The starting design, a 76-residue minibinder, laid three strands and a loop against a PEP-CTERM domain protein from Sphingomonas, possibly just one domain of it. All structures and binding effects described here were computed, not measured.

Target sequence: MTKLMSILAGMMLLVPSGSHAATLYAGYAGGNGNDGVMFNLASTSGFLLQSFDIHADFGTFDYRVYHHAGGVDAAIADPAAWTLIGSFDALTTAGEGIGTTLDLTDLLLSAGTHGFYITDGGAFSVRYSNSSEAPGTALASSGPVTLQVGYGADAFGGIVPSRAFNGSVTFAAVPEPAAWAILTIGFGAAGGALRRRRGQAALRAA

Starting binder sequence: MEVPEEIKEELKKLARQHPAFAGYGDEDFLFIPNELPNGDYFLSVKVRNPDDPREFISFGEFIIRDGKIVEEEILI

Backbone model:
């Protein structure tokens, strides 16, 4: 009983929680700008979004970060579809060629396509690059997460297609709960063959 | 604080030397000042994108001291 409970607690401790952060780098090529940029992150698995580094003019600005599950195109013409996920008032930026960090409250996102809009509310401080690719084209990837070509935008409007986000995205990859449940059940079935005495026979033999 | 009008006019004139900006009016420029701890101004100057009027691109960055441009970097 006590050993079995310790093994179960040990298995829960082996479940990766707060996995290693990864950084998706999009660069700082610049060359164009607006007061905001819209882009997708598409992911093959659940992930914990932690921060954006943005490319901006040097100065002090207010930033808002918005999210729409399903991607930019579903919300691009509808300001009410966007959910505010971060506010950064009187933020002093790092300037040309250097990332300015927008440190979010960590946001757990499912697998799929997620739209983001980062805006300074009309100050035209956000820098991005032109792209020859259509919006939705893969721009950069890190692990399960792909950043896509997006749009320049002014106050949820003034939409300019084929613009590449400059900066980086910091996230942690998180296995989906259903995948962990299936994996646990699978180990349980295989462990059932090993646990014909106590269900953890292989662990005790070790 | 406000950027001196003389500085704005000087920088517009400088930008208009570029063929793509030669016909630009006042509405085609953005001046983004930021006061530095030492009392200088950092001035970012943006120009309307000649390829898409909905966008502004960075023209240059300038340090203003005592009403004069003391450093510059052109970004186009």
């Amino acid at each position: 009983m006590t050993k079995l409970m310790s093994i179960l607690a040990g298995m829960m401790l082996l479940v990766p929680s707060g996995s290693h952060a990864a950084t998706l780098y999009a660069g700082y090529a610049g060359g164009n700008g607006n007061d905001g940029v819209m882009f997708n992150l598409a992911s093959t698995s659940g992930f914990l979004l932690q921060s954006f580094d943005i490319h901006a003019d040097f100065g002090t600005f207010d930033y808002r970060v918005y999210h729409h599950a399903g991607g930019v195109d579903a919300a691009i013409a509808d300001p009410a579809a966007w959910t505010l996920i971060g506010s950064f008032d009187a933020l002093t930026t790092a300037g040309e060629g250097i990332g300015t960090t927008l440190d979010l409250t960590d946001l757990l996102l499912s697998a799929g396509t997620h739209g983001f809009y980062i805006t300074d509310g009309g100050a035209f401080s956000v820098r991005y690059s032109n792209s020859s690719e259509a919006p939705g084209t893969a721009l950069a990837s890190s692990g399960p997460v792909t950043l896509q070509v997006g749009y320049g935008a002014d106050a949820f409007g003034g939409i300019v297609p084929s613009r590449a986000f400059n900066g980086s995205v910091t996230f942690a990859a998180v296995p989906e709960p259903a995948a962990w449940a299936i994996l646990t059940i699978g180990f349980g079935a295989a462990g059932g063959a090993l646990r014909r005495r106590r269900g953890q026979a292989a662990l005790r033999a070790a | 604080m406000e950027v001196p009008e003389e500085i704005k006019e000087e920088l517009k004139k400088l930008a208009r030397q570029h063929p793509a900006f030669a016909g630009y009016g006042d509405e085609d420029f953005l001046f983004i000042p930021n006061e530095l701890p030492n009392g200088d101004y950092f001035l970012s100057v943006k120009v309307r994108n000649p390829d898409d009027p909905r966008e502004f691109i960075s023209f240059g960055e300038f340090i203003i001291r005592d009403g004069k441009i003391v450093e510059e970097e052109i970004l186009i």

On the binder's first two strands, Asn34, Leu36 and Phe42 gathered around target Phe58, Ile32 rested on target Phe61, and Leu30 and Lys46 lay against target Phe124. In the binder's loop, Arg54 and Glu55 reached the region around target Val160. On the third strand, the backbone of Phe56 hydrogen-bonded to that of target Gly33. Each design below mutated the parent, meaning the best binder up to that point.

K46R+S58K was predicted to weaken binding greatly. Binder Lys46 had formed a salt bridge with target Asp57, while binder Ser58 hydrogen-bonded to target Arg127. The variant could not be placed reliably on the target. Two larger cations may have been hard to fit beside that arginine.

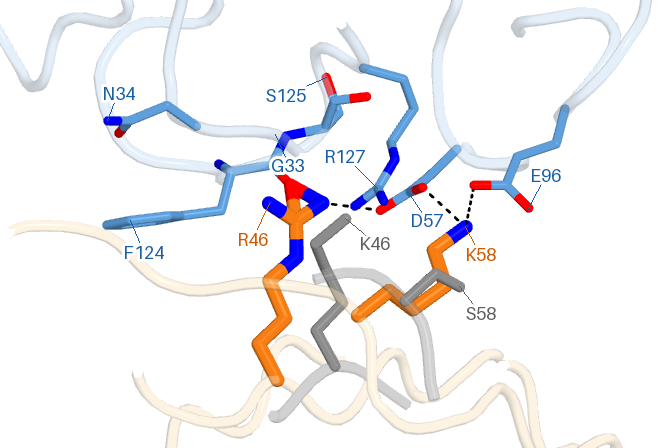
K46R+S58K near target Asp57, Phe124 and Arg127, with old side chains in gray, new ones in orange and target residues in blue. These views use one predicted model apiece and draw its polar contacts as dashes; the description keeps to bonds found in a majority of the models.

With L30K+D52K, predicted affinity fell sharply, and no dependable binding mode emerged. The binder's Leu30 had leaned on target Phe124 and its Asp52 on target Val160. Lysine put a charge at the first site and reversed one at the second; either could have been responsible.

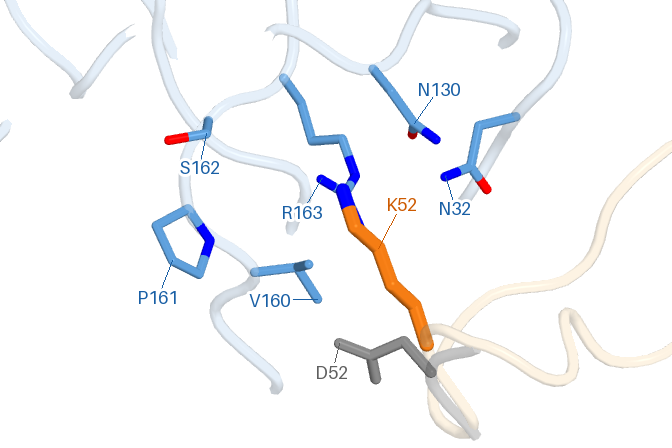
D52K, overlaid on the parent's pose, near target Val160 and Arg163.

L30F+L75Y was also expected to reduce affinity steeply. Aromatic rings replaced binder Leu30, beside target Phe124, and Leu75, a loop residue that only grazed target Arg127. The modelled complex was too uncertain to show why.

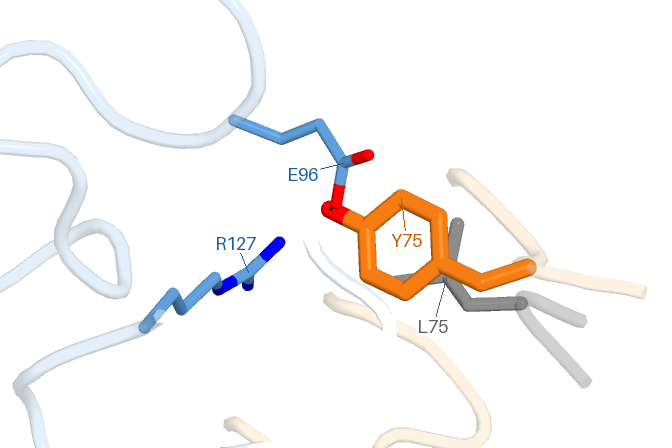
L75Y with target Glu96 and Arg127.

I32V+E55D brought a large drop in predicted affinity and left the binder's position unresolved. Each mutation removed just one carbon, but reach may have mattered. Binder Ile32 had touched target Phe61, and binder Glu55 had hydrogen-bonded to target Asn32 and Tyr128 while pairing with target Arg163. A shorter acid would probably struggle to meet all three.

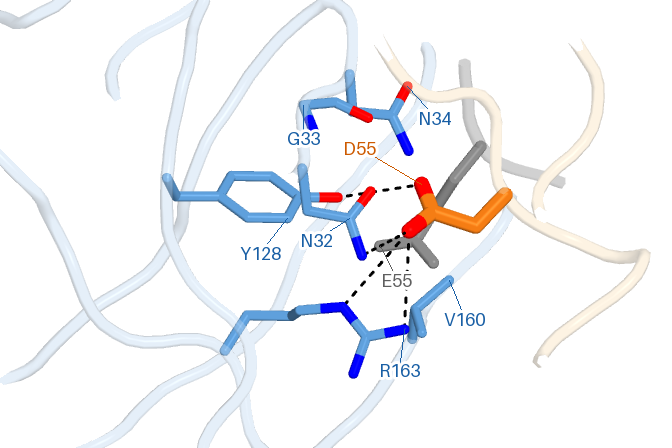
E55D among target Asn32, Tyr128, Val160 and Arg163.

I32R+E61N was predicted to strengthen binding and became the parent. Binder Arg32 kept the contact with target Phe61, adding a salt bridge to target Asp57 and a hydrogen bond to the backbone of target Ala123. Arginine suits such a site because its long stem can lie against a ring while its charged tip finds polar partners. Binder Asn61 made no lasting contact, giving up glutamate's salt bridge to target Arg127 but also removing a negative charge near target Asp57. Either mutation could have helped, despite some lost packing at target Phe58 and Gly59.

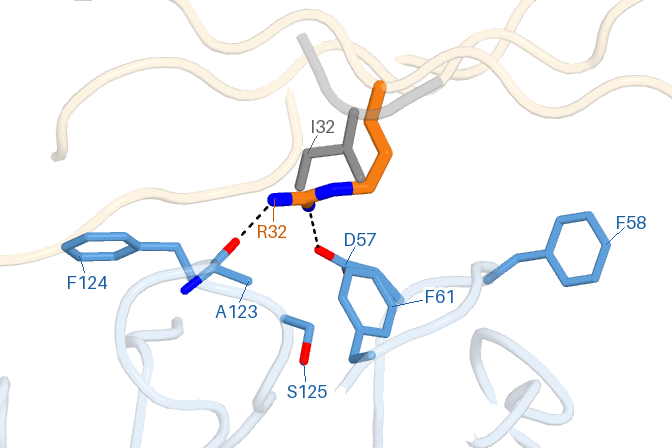
I32R with target Asp57, Phe61 and Ala123.

Predicted affinity rose again with F42H+F56M, which was carried forward. Binder His42 sat against target Phe58 as phenylalanine had, and binder Met56 retained both the backbone bond to target Gly33 and the packing against target Phe124. Binder Leu36 regained its contact with target Phe58. Such similar contacts did little to explain the gain.

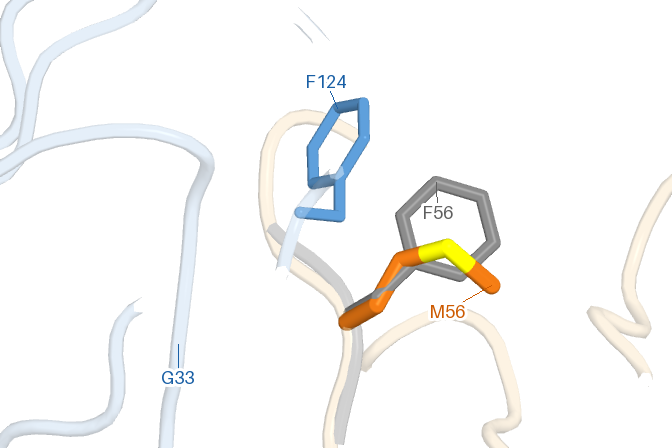
F56M beside target Gly33 and Phe124.

R32N+R54F was expected to reduce affinity severely, and no trustworthy complex was obtained. Asparagine lacked the length and charge that binder Arg32 had used to reach target Asp57. In the loop, phenylalanine had no side-chain donor to replace binder Arg54's hydrogen bond to the backbone of target Ile159.

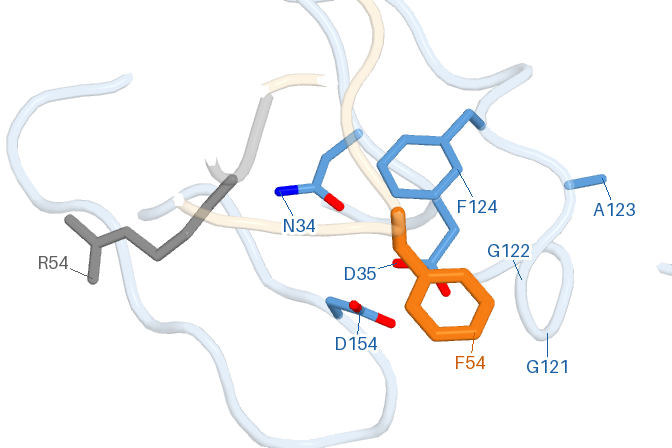
R54F, overlaid on the parent's pose, near target Asn34, Phe124 and Asp154.

For R54Y+S58R, too, predicted affinity fell a long way, with no clear docking position. A rigid ring replaced the flexible arginine lying along target Gly158 and Val160. The other mutation put a positive charge where binder Ser58 had bonded to target Arg127, so repulsion was again plausible.

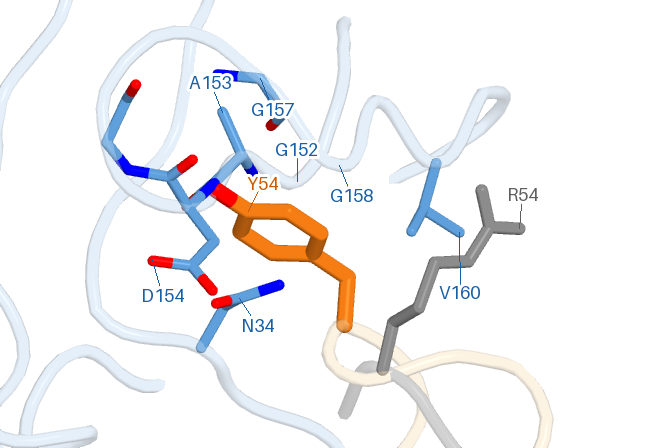
R54Y, overlaid on the parent's pose, near target Asp154, Gly158 and Val160.

R32W+S44R was predicted to weaken binding drastically. Tryptophan could not reproduce binder Arg32's salt bridge, and arginine added bulk on the second strand, where binder Ser44 had just brushed target Asp57. Offering that aspartate a different cation apparently did not compensate, though the complex was too poorly defined to inspect.

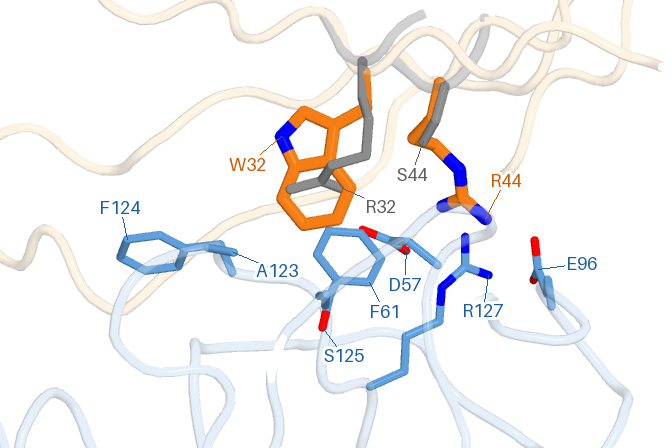
R32W+S44R, overlaid on the parent's pose, around target Asp57, Phe61 and Arg127.

K46L+D52E was expected to enhance affinity, and this design became the parent. Binder Leu46 only skimmed the target, surrendering lysine's salt bridge to target Asp57 and its hydrogen bond to the backbone of target Phe124. However, it also removed a positive charge near target Arg127. The longer binder Glu52 settled against target Val160, which aspartate had by then scarcely reached.

Three hydrogen bonds appeared as well: binder Ser44 to target Asp57, binder Ser58 to target Glu96, and a backbone bond between binder Met56 and target Arg127. Binder Arg54 and Ile57 lost some packing. The lesson may be that a salt bridge can be worth giving up when its charge also faces a like charge.

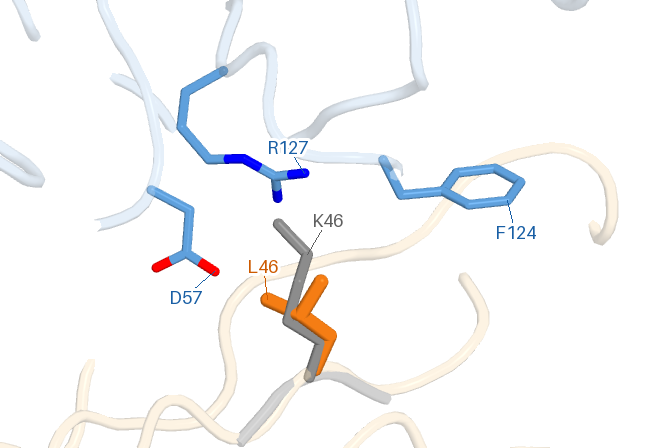
K46L with target Asp57, Phe124 and Arg127.

Predicted affinity fell with L36Q+H42L. Binder Leu42 still met target Phe58, but the polar Gln36 hardly did, probably leaving that ring less well covered. Binder Ser44's bond to target Asp57 also disappeared, while binder Arg54 and Ile57 recovered their packing.

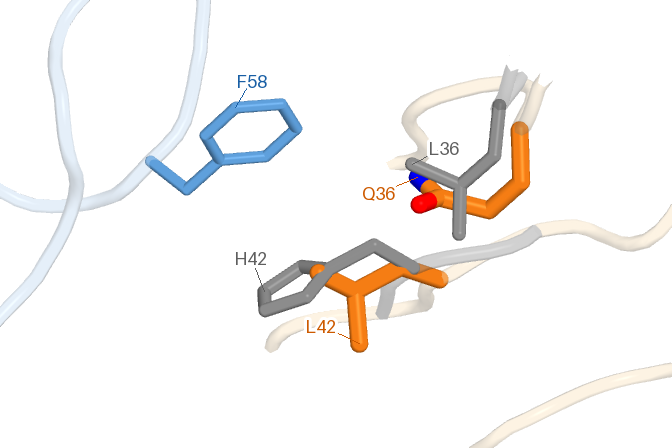
L36Q+H42L around target Phe58.

H42Y+N49T was likewise predicted to weaken binding. Binder Tyr42 kept the contact with target Phe58, whereas Thr49 lost asparagine's faint contacts with target Asn32 and Arg163. The loop seemed to shift: binder Arg48 gained a salt bridge to target Asp154, but binder Glu52 and Arg54 left target Val160 and Gly158, respectively. Binder Ser44 again lost its hydrogen bond.

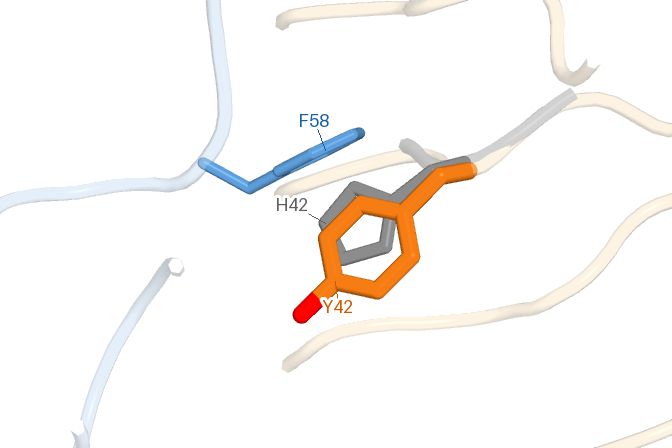
H42Y beside target Phe58.

L30F+M56R left predicted affinity essentially unchanged, so the parent stayed. Binder position 30, already marginal, made no sustained contact as phenylalanine. Binder Arg56 preserved methionine's backbone bonds and its packing on target Phe124, suggesting that different long side chains could serve there. Binder Asn61 gained a hydrogen bond to target Glu96 as Ser44 lost its own to target Asp57.

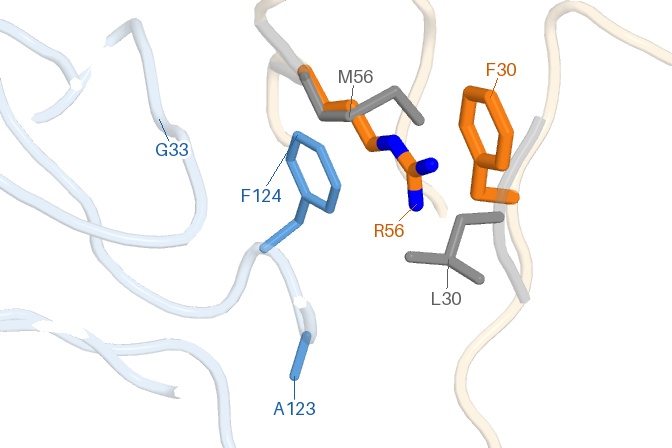
L30F+M56R with target Gly33, Ala123 and Phe124.

S44D+I57Q was expected to reduce affinity. Binder Ser44 had hydrogen-bonded to target Asp57, but aspartate placed a negative charge near both that residue and target Glu96. The likely repulsion may have outweighed binder Gln57's closer packing against target Asn32.

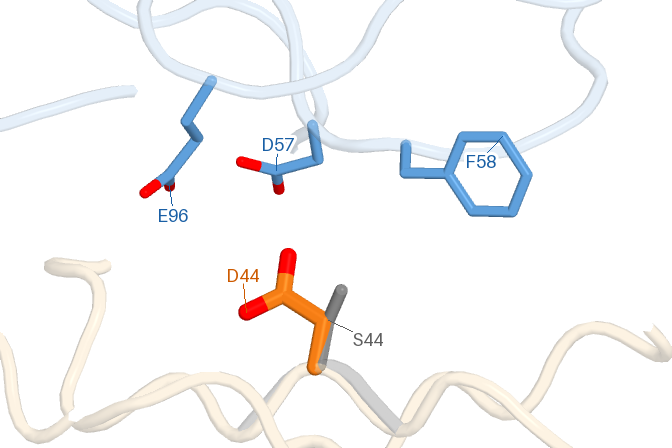
S44D near target Asp57, Phe58 and Glu96.

H42I+I57N also lowered predicted affinity. Binder Ile42 still rested on target Phe58, and binder Asn57 stayed as loosely associated with target Gly31, Asn32 and Arg127 as isoleucine had been. Binder Ser44's hydrogen bond vanished, but it had also done so in the neutral L30F+M56R design, so the contacts left this decline largely unexplained.

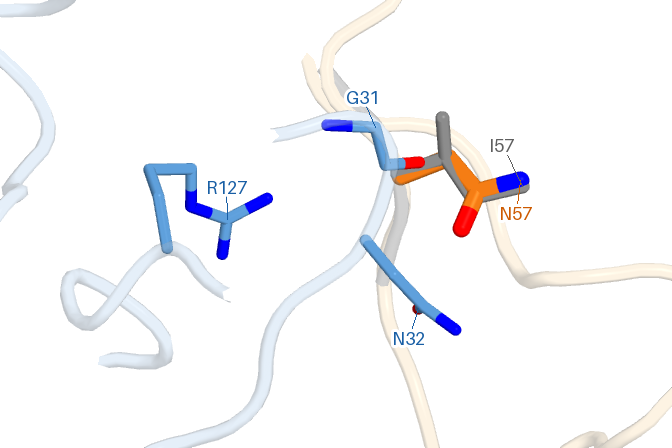
I57N with target Gly31, Asn32 and Arg127.

H42N+R54K was predicted to weaken binding considerably. Binder Asn42 maintained contact with target Phe58, although Ser44's bond was missing again. Binder Lys54 formed a salt bridge with target Asp154, abandoning arginine's packing on target Gly158 and its bond to the backbone of target Ile159. Keeping the charge seemed insufficient, perhaps because that site needed arginine's broad hydrogen-bonding tip.

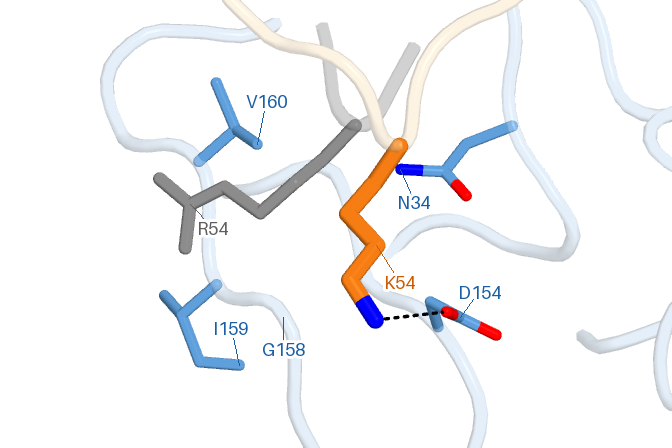
R54K near target Asp154, Gly158 and Ile159.

The best design overall therefore carried I32R+F42H+K46L+D52E+F56M+E61N. Its predicted affinity was far above that of the starting design, and its interface was modelled with confidence.

Final binder sequence: MEVPEEIKEELKKLARQHPAFAGYGDEDFLFRPNELPNGDYHLSVLVRNPDEPREMISFGNFIIRDGKIVEEEILI

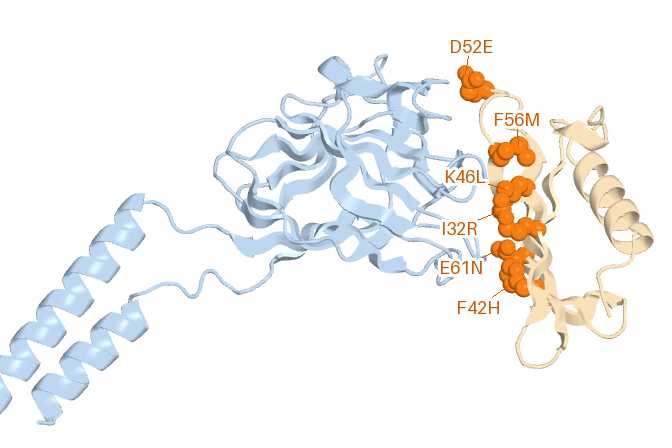
The final complex, with the target in pale blue, the binder in pale orange and side chains that differ from the start as orange spheres.

Because mutations came in pairs, preferences at single positions remain inferences. The predictions favor a binder with Arg32 spanning target Asp57, Phe61 and Ala123, and with Asn34, hydrophobic Leu36 and His42 surrounding target Phe58. In the loop, they favor long acids, Glu52 at target Val160 and Glu55 at target Asn32, Tyr128 and Arg163, together with Arg54 along the target's backbone. Binder position 56 appears to need backbone pairing with target Gly33 and a side chain that can lie on target Phe124.

Around the target's charged cluster of Asp57, Glu96 and Arg127, the predictions favor small hydrogen-bonding serines at binder positions 44 and 58 and neutral residues at 46 and 61. They argue against a charge at 44, a cation at 58, a shorter acid at 55, or replacing the binder's arginines at 32 and 54.